The target was the chaperone modulator CbpM from Algihabitans.

Target sequence: MLMTLAEVVTRIDAAGLTITQTQLVYFAEQQWVRARQEEGAWYFDEQDAARAQLICEMREDMAINDEAMPLVLRLLDQVYALRGVIGEMQQVLGQLPAEERAEIEEKLRAALDG

Starting nanobody, numbered sequentially along the chain: EVQLVESGGGLVQAGGSLRLSCAASGSTSITFSSRWYRQAPGKQRELVASITFGGKTKYVDSVKGRFTISRDNAENTLYLQMNSLKPEDTAVYYCWDKPLANLYNEYWGQGTQVTVSS

Computed backbone of the complex, before any changes:
Amino acid sequence: MLMTLAEVVTRIDAAGLTITQTQLVYFAEQQWVRARQEEGAWYFDEQDAARAQLICEMREDMAINDEAMPLVLRLLDQVYALRGVIGEMQQVLGQLPAEERAEIEEKLRAALDG
Amino acid sequence: EVQLVESGGGLVQAGGSLRLSCAASGSTSITFSSRWYRQAPGKQRELVASITFGGKTKYVDSVKGRFTISRDNAENTLYLQMNSLKPEDTAVYYCWDKPLANLYNEYWGQGTQVTVSS
């Protein structure tokens, strides 16, 4: 489901945060949010709206400035990419019989402790 | 999976106090941000108070000086101390949490009723 600028601003305002449509366009122009522009209008999916809200939280509540924002967002993206890989590994392990899975998990635990 | 459970609501006379608690289970992550919302009958849900990872707090004007949000990270519990309660504070109060480990997910409690009699 795609949202307009106004719908995203309304959602973020309802969360108790401050944003204007101009600021939301700024986020998209900085490529901090991967919004879609079609026929002169901006559209945001659910993930884009959640990211815009997070950016507002980081600016207002954590005082992260515009110079630091792209670094923080890049680090977050790397963390989530790594979690994606781990999630795929966990799914493969879940396809194994419980005894074999437990053995591998114990070996992984020992390796991480060592 | 995180589960939030509110407690401490109830019926209280105007001028009284209540302390709401919100216990988080299923997560050991440090919180990024926690909030209390409330919804009175026939009204939209509103933000009451928030507290960030760094301890910065915010309050809606109508509760400033009367309510205090706090968090016990060791017990993984969010609190709302409500003093000098007024009938207009009557609402269902919801806790909300965003764990640092997953900044794109937010979790809601089921709500606890607070009723302030005049």

All structures were computed, and every effect came from comparing modelled interfaces rather than from measurement.

The first mutant was F32E+F53S+L103P. In the starting design, which served as the reference, Phe32 of CDR1 lay against the target's Leu54, Glu57 and Met62, and Phe53 of CDR2 grazed Met62. Leu103 of CDR3 touched the target's Leu54 and Leu76 and hydrogen-bonded to Tyr80 through its backbone. The predicted effect was negative. No reliable pose emerged, perhaps because Glu32 brought charge to a hydrophobic patch and proline constrained the CDR3 backbone.

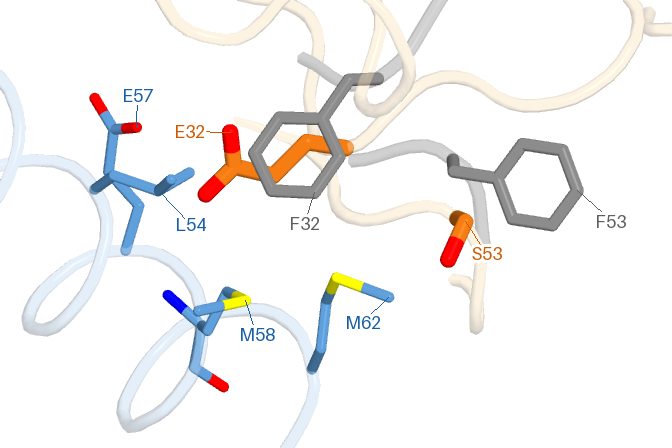
F32E and F53S near the target's Leu54, Glu57 and Met62, with old side chains gray, new ones orange and target residues blue. In every panel, a dashed line is a polar contact in that particular model; a bond that most other predictions lack is treated as absent in the text.

In S50T+T52I+E106Q, Ser50 of CDR2 had lacked a steady partner, Thr52 had rested on the target's Asp61 and Met62, and Glu106 of CDR3 had skimmed its Gln53. This mutant was predicted to bind more tightly and became the reference. Ile52 kept the same neighbors, Thr50 just reached Asp61, and Gln106 hydrogen-bonded to Gln53. The binder's Lys58 traded its salt bridge with the target's Glu60 for the backbone hydrogen bond previously made by Lys56. Removing a negative charge near an acidic helix may have contributed.

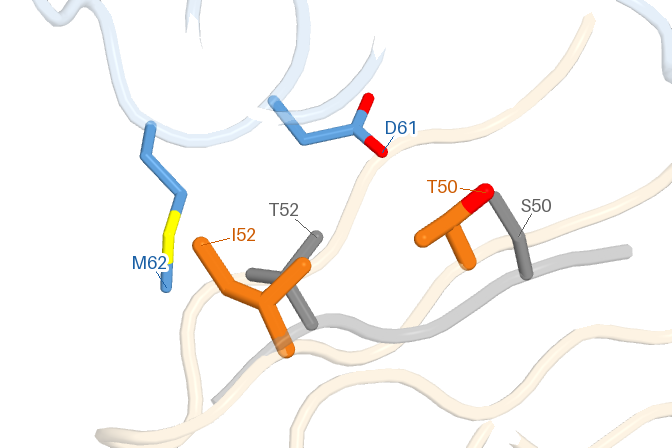
T52I and S50T beside the target's Asp61 and Met62.

I52T+K56S+K98R altered Ile52, on the target's Asp61 and Met62, Lys56, at the edge of Asp61, and Lys98 of CDR3, paired with Glu57. The predicted effect was neutral, so the reference stood. Arg98 preserved the salt bridge and reached the target's Leu54, but the binder's Arg35 lost Glu57 and Gln106 lost its hydrogen bond. Gains and losses may have cancelled.

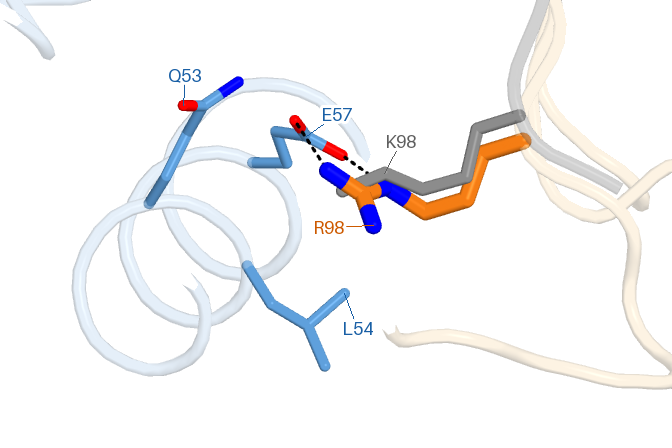
K98R with the target's Gln53, Leu54 and Glu57.

F32R+K98N+Q106R replaced the ring on the target's Leu54 and Met62, the lysine bridging to Glu57 and the glutamine bonded to Gln53. It was expected to hurt greatly. The complex could not be modelled with confidence, plausibly because arginine suited the hydrophobic patch poorly and asparagine could not form a salt bridge.

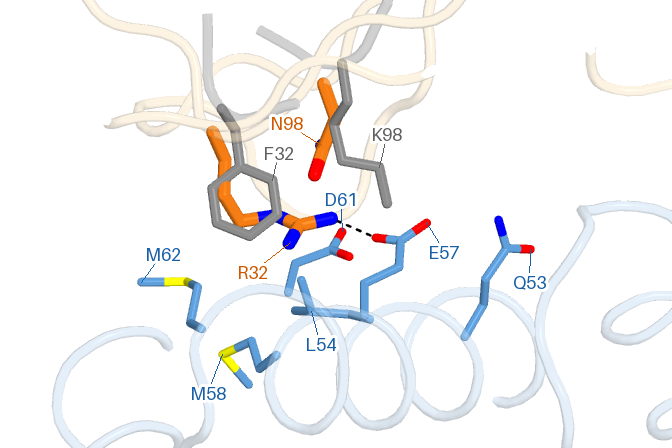
F32R and K98N near the target's Leu54, Glu57 and Met62.

F32M+I52H+K98R revisited Phe32 on the target's Leu54 and Met62, Ile52 on Asp61 and Met62, and Lys98 opposite Glu57. Weaker binding was predicted. Met32 and Arg98 kept those partners, whereas His52 bonded to the Asp61 backbone and left Met62. The binder's Asn102 and Leu103 also lost their hydrogen bonds to the target's Tyr80, suggesting a less favorable seating of CDR3.

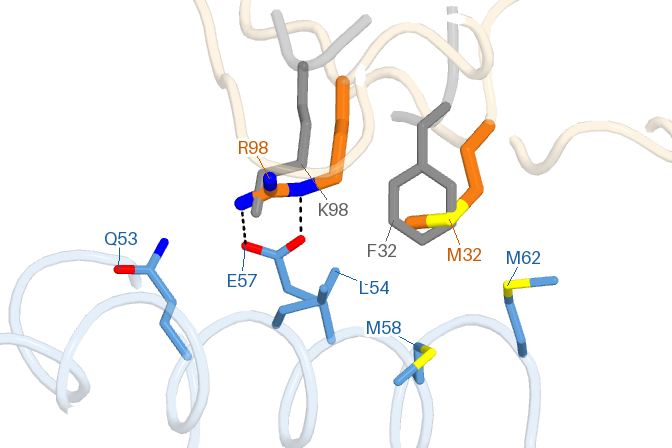
F32M and K98R by the target's Leu54, Glu57 and Met62.

I30P+P99R changed residues in CDR1 and CDR3 that had no lasting contact with the target. The predicted effect was positive, and the mutant became the reference. Neither new residue engaged the target, so contacts did not explain the gain, although loop shape or long-range attraction might.

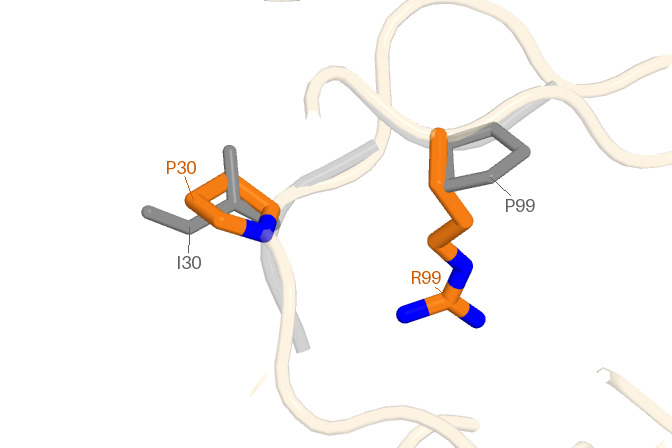
I30P and P99R, with no target residue near enough to be drawn.

In S33D+N102S+L103G, Ser33 had brushed the target's Asp61, Asn102 had brushed Tyr80, and Leu103 had covered Leu54 and Leu76 while bonding to Tyr80. The mutant was predicted to bind far more weakly. It found no dependable pose. Glycine removed a hydrophobic anchor and aspartate approached a like charge, either of which could have been costly.

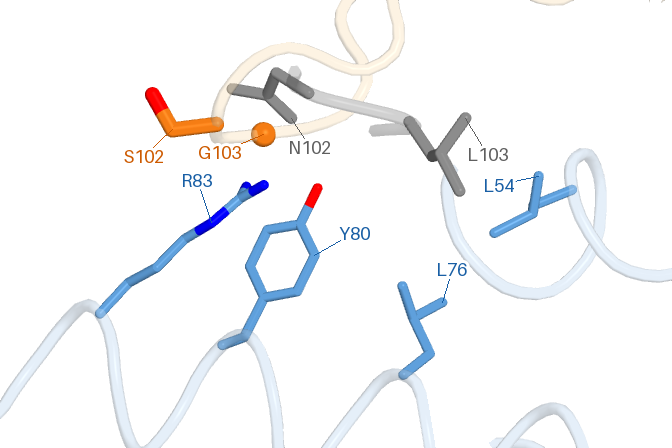
L103G and N102S, overlaid on the earlier design's pose, near the target's Leu54, Leu76 and Tyr80.

G54D+A101E+L103M involved Gly54 of CDR2, clear of the target, Ala101, whose backbone bonded to the target's Arg83, and again Leu103 on Leu54, Leu76 and Tyr80. These replacements were expected to help and were carried into a new reference. Met103 retained the leucine's contacts, Glu101 only skirted Tyr80 and Arg83, and Asp54 had no steady partner. Meanwhile the binder's Phe53 settled on the target's Met62, and the Leu100 backbone bonded to Tyr80. The benefit may have come from this adjusted fit.

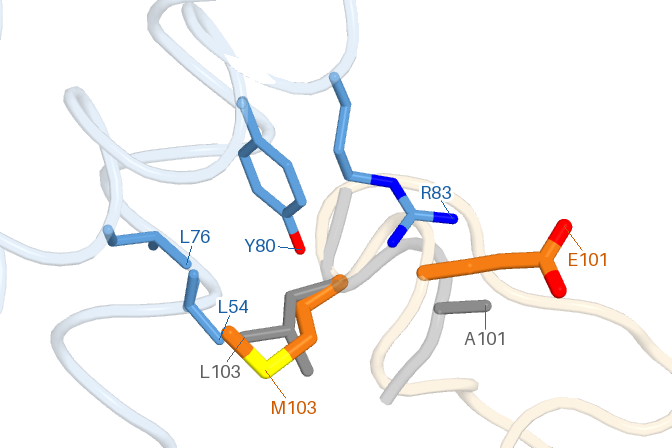
L103M and A101E with the target's Leu54, Leu76, Tyr80 and Arg83.

M103L+Y104F restored leucine over the target's Leu54 and Leu76 and removed the hydroxyl of Tyr104, which had nestled among Ala50, Arg51, Leu54 and Tyr80 and hydrogen-bonded to Arg51. The predicted effect was negative. Phe104 stayed in that site but lost the hydrogen bond, and the Leu100 bond to Tyr80 also disappeared. The hydroxyl may have helped position the loop.

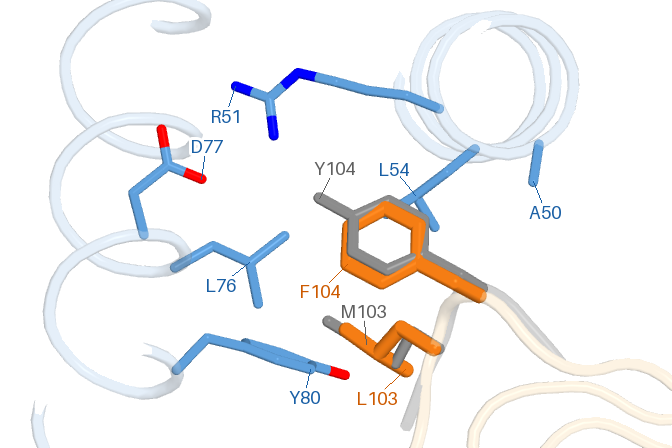
Y104F and M103L among the target's Arg51, Leu54, Leu76 and Tyr80.

F32I+S33P+R35L fell entirely in CDR1. Phe32 had covered the target's Leu54 and Met62, Ser33 had been unengaged, and Arg35 had linked the Ala15 backbone with the Asp61 carboxylate. Much weaker binding was predicted. No credible pose remained, possibly because leucine could make neither polar link and proline distorted the loop.

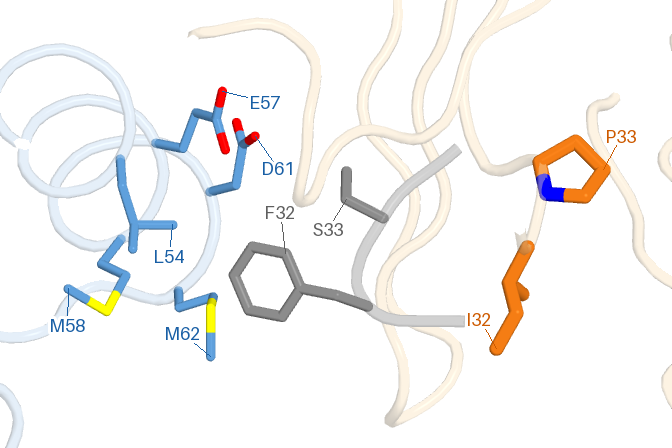
F32I and S33P, superimposed on the earlier design's pose, near the target's Leu54, Asp61 and Met62.

F32W+K98E+N102Y exchanged Phe32 on the target's Leu54 and Met62, Lys98 paired with Glu57, and Asn102 at the fringe of Tyr80. The predicted effect was strongly negative. The pose became uncertain, and repulsion between Glu98 and the target's Glu57 was a likely cause, though the added bulk could also have mattered.

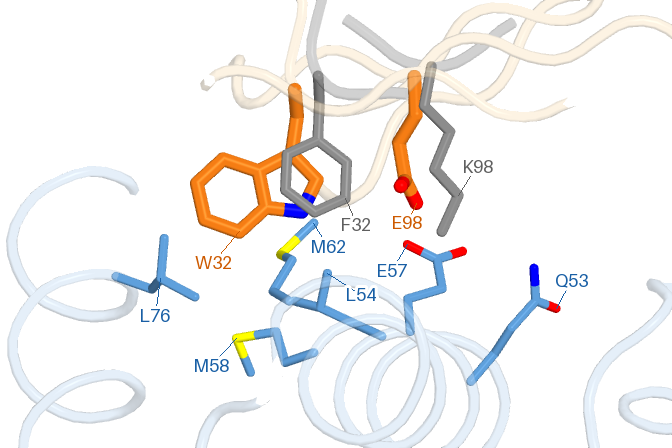
F32W and K98E near the target's Leu54, Glu57 and Met62.

In T50A+F53W+Y104F, Thr50 had lightly touched the target's Asp61, Phe53 had rested on Met62, and Tyr104 had filled its site beside Arg51. The combination was expected to hurt. Ala50 lost touch with the target, Trp53 scarcely reached Met62, and Phe104 again lacked the Arg51 bond. The binder's Phe32 and Met103 slipped off the target's Leu54 and Leu76, respectively, consistent with a looser hydrophobic center.

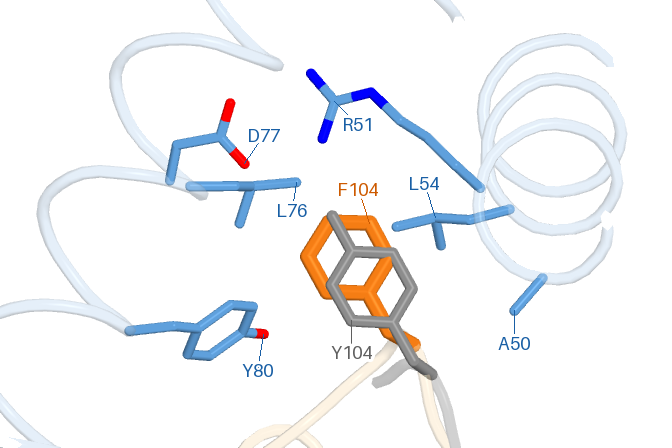
Y104F among the target's Ala50, Arg51, Leu54 and Tyr80.

S33I+T50N+Q106N replaced the unengaged Ser33, Thr50 beside the target's Asp61, and Gln106, bonded to Gln53. The mutant was predicted to bind more weakly. Ile33 gained the target's Glu57 and Met62, and Asn50 bonded to Asp61, but Asn106 appeared too short to hold Gln53. That loss, with the binder's Trp96 leaving Glu57, may have outweighed the additions.

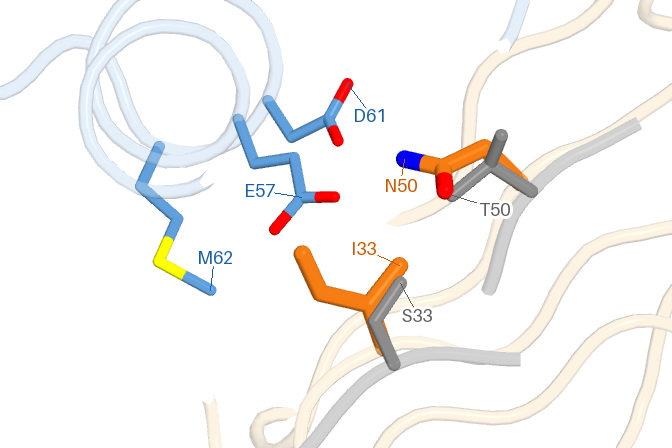
S33I and T50N by the target's Glu57, Asp61 and Met62.

N102W+Q106H put rings in place of Asn102, which grazed the target's Tyr80, and Gln106, the partner of its Gln53. The predicted effect was negative. Trp102 lay against Tyr80, but His106 made no hydrogen bond to Gln53, so the extra aromatic contact apparently did not compensate.

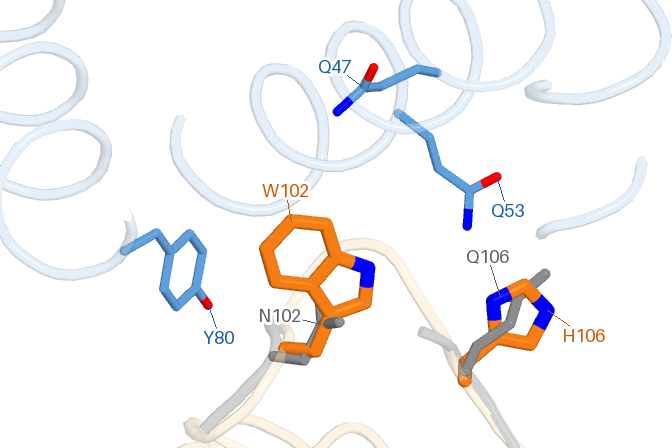
Q106H and N102W with the target's Gln53 and Tyr80.

R35L+T50K+M103Y changed Arg35, bound to the target's Ala15 and Asp61, Thr50, also near Asp61, and Met103, on Leu54, Leu76 and Tyr80. A large loss of binding was predicted. Lys50 took over the Asp61 salt bridge, but Leu35 lost the Ala15 bond. Tyr103 bonded to the target's Arg51 and Asp77, abandoning Leu76 and Tyr80, while Tyr104 left Leu54. The new polar links probably came at the expense of hydrophobic fit.

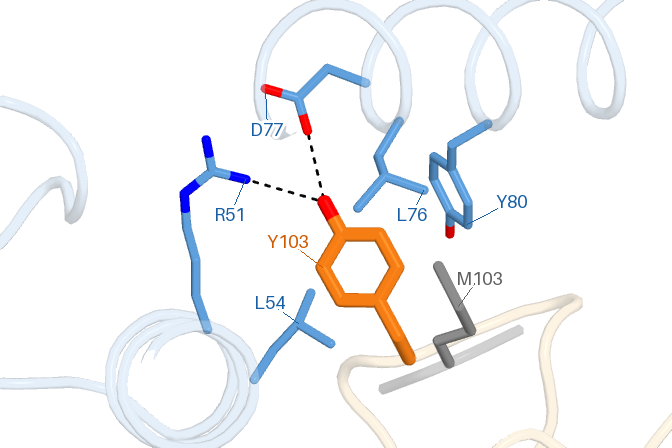
M103Y among the target's Arg51, Leu54, Leu76 and Asp77.

F32M+M103Y+Q106Y altered Phe32 on the target's Leu54 and Met62, Met103 on Leu54, Leu76 and Tyr80, and Gln106 on Gln53. It was expected to hurt severely. Met32 and Tyr103 kept the aliphatic contacts, but Tyr106 merely grazed the target's Arg11 and Gln53, and binder residues 100, 103 and 104 all lost their interactions with Tyr80. In both mutants carrying it, Tyr103 seemed too bulky for the CDR3 arrangement.

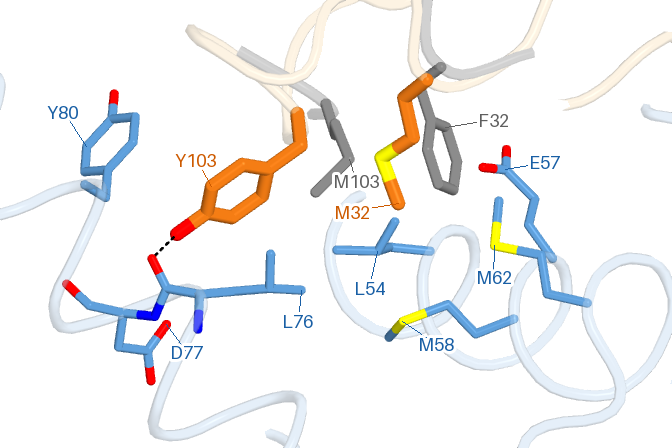
M103Y and F32M near the target's Leu54, Met62, Leu76 and Tyr80.

The best design combined I30P+S50T+T52I+G54D+P99R+A101E+L103M+E106Q. It was predicted to bind far more tightly than the start, with moderate confidence in its interface.

Final sequence: EVQLVESGGGLVQAGGSLRLSCAASGSTSPTFSSRWYRQAPGKQRELVATIIFDGKTKYVDSVKGRFTISRDNAENTLYLQMNSLKPEDTAVYYCWDKRLENMYNQYWGQGTQVTVSS

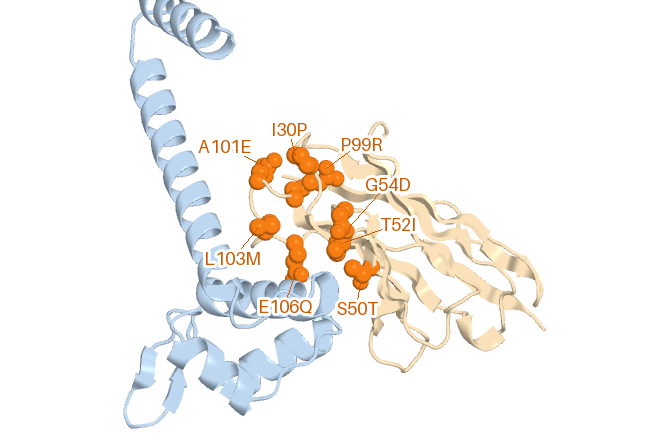
The final complex, with the target pale blue, the binder pale orange and side chains differing from the start as orange spheres.

Because replacements always came in groups, individual preferences remained inferences. The predictions favored hydrophobic cover for the target's Leu54, Met62 and Leu76, supplied by Phe32, Ile52, Phe53 and methionine or leucine at 103. They favored Tyr104 with its hydroxyl bonded to the target's Arg51, and a CDR3 backbone able to hydrogen-bond to Tyr80. The target's acidic Glu57 and Asp61 were best met by lysine or arginine at 98, Arg35 and Lys58. The binder's Arg35 and Tyr37 also held the target's Ala15 backbone, and Gln106 had the reach for Gln53. The predictions disfavored mutants that replaced Phe32, removed the positive charge at 35 or 98, dropped the Tyr104 hydroxyl, or put glycine, proline or tyrosine at 103. New contacts brought no predicted benefit where these existing ones were sacrificed.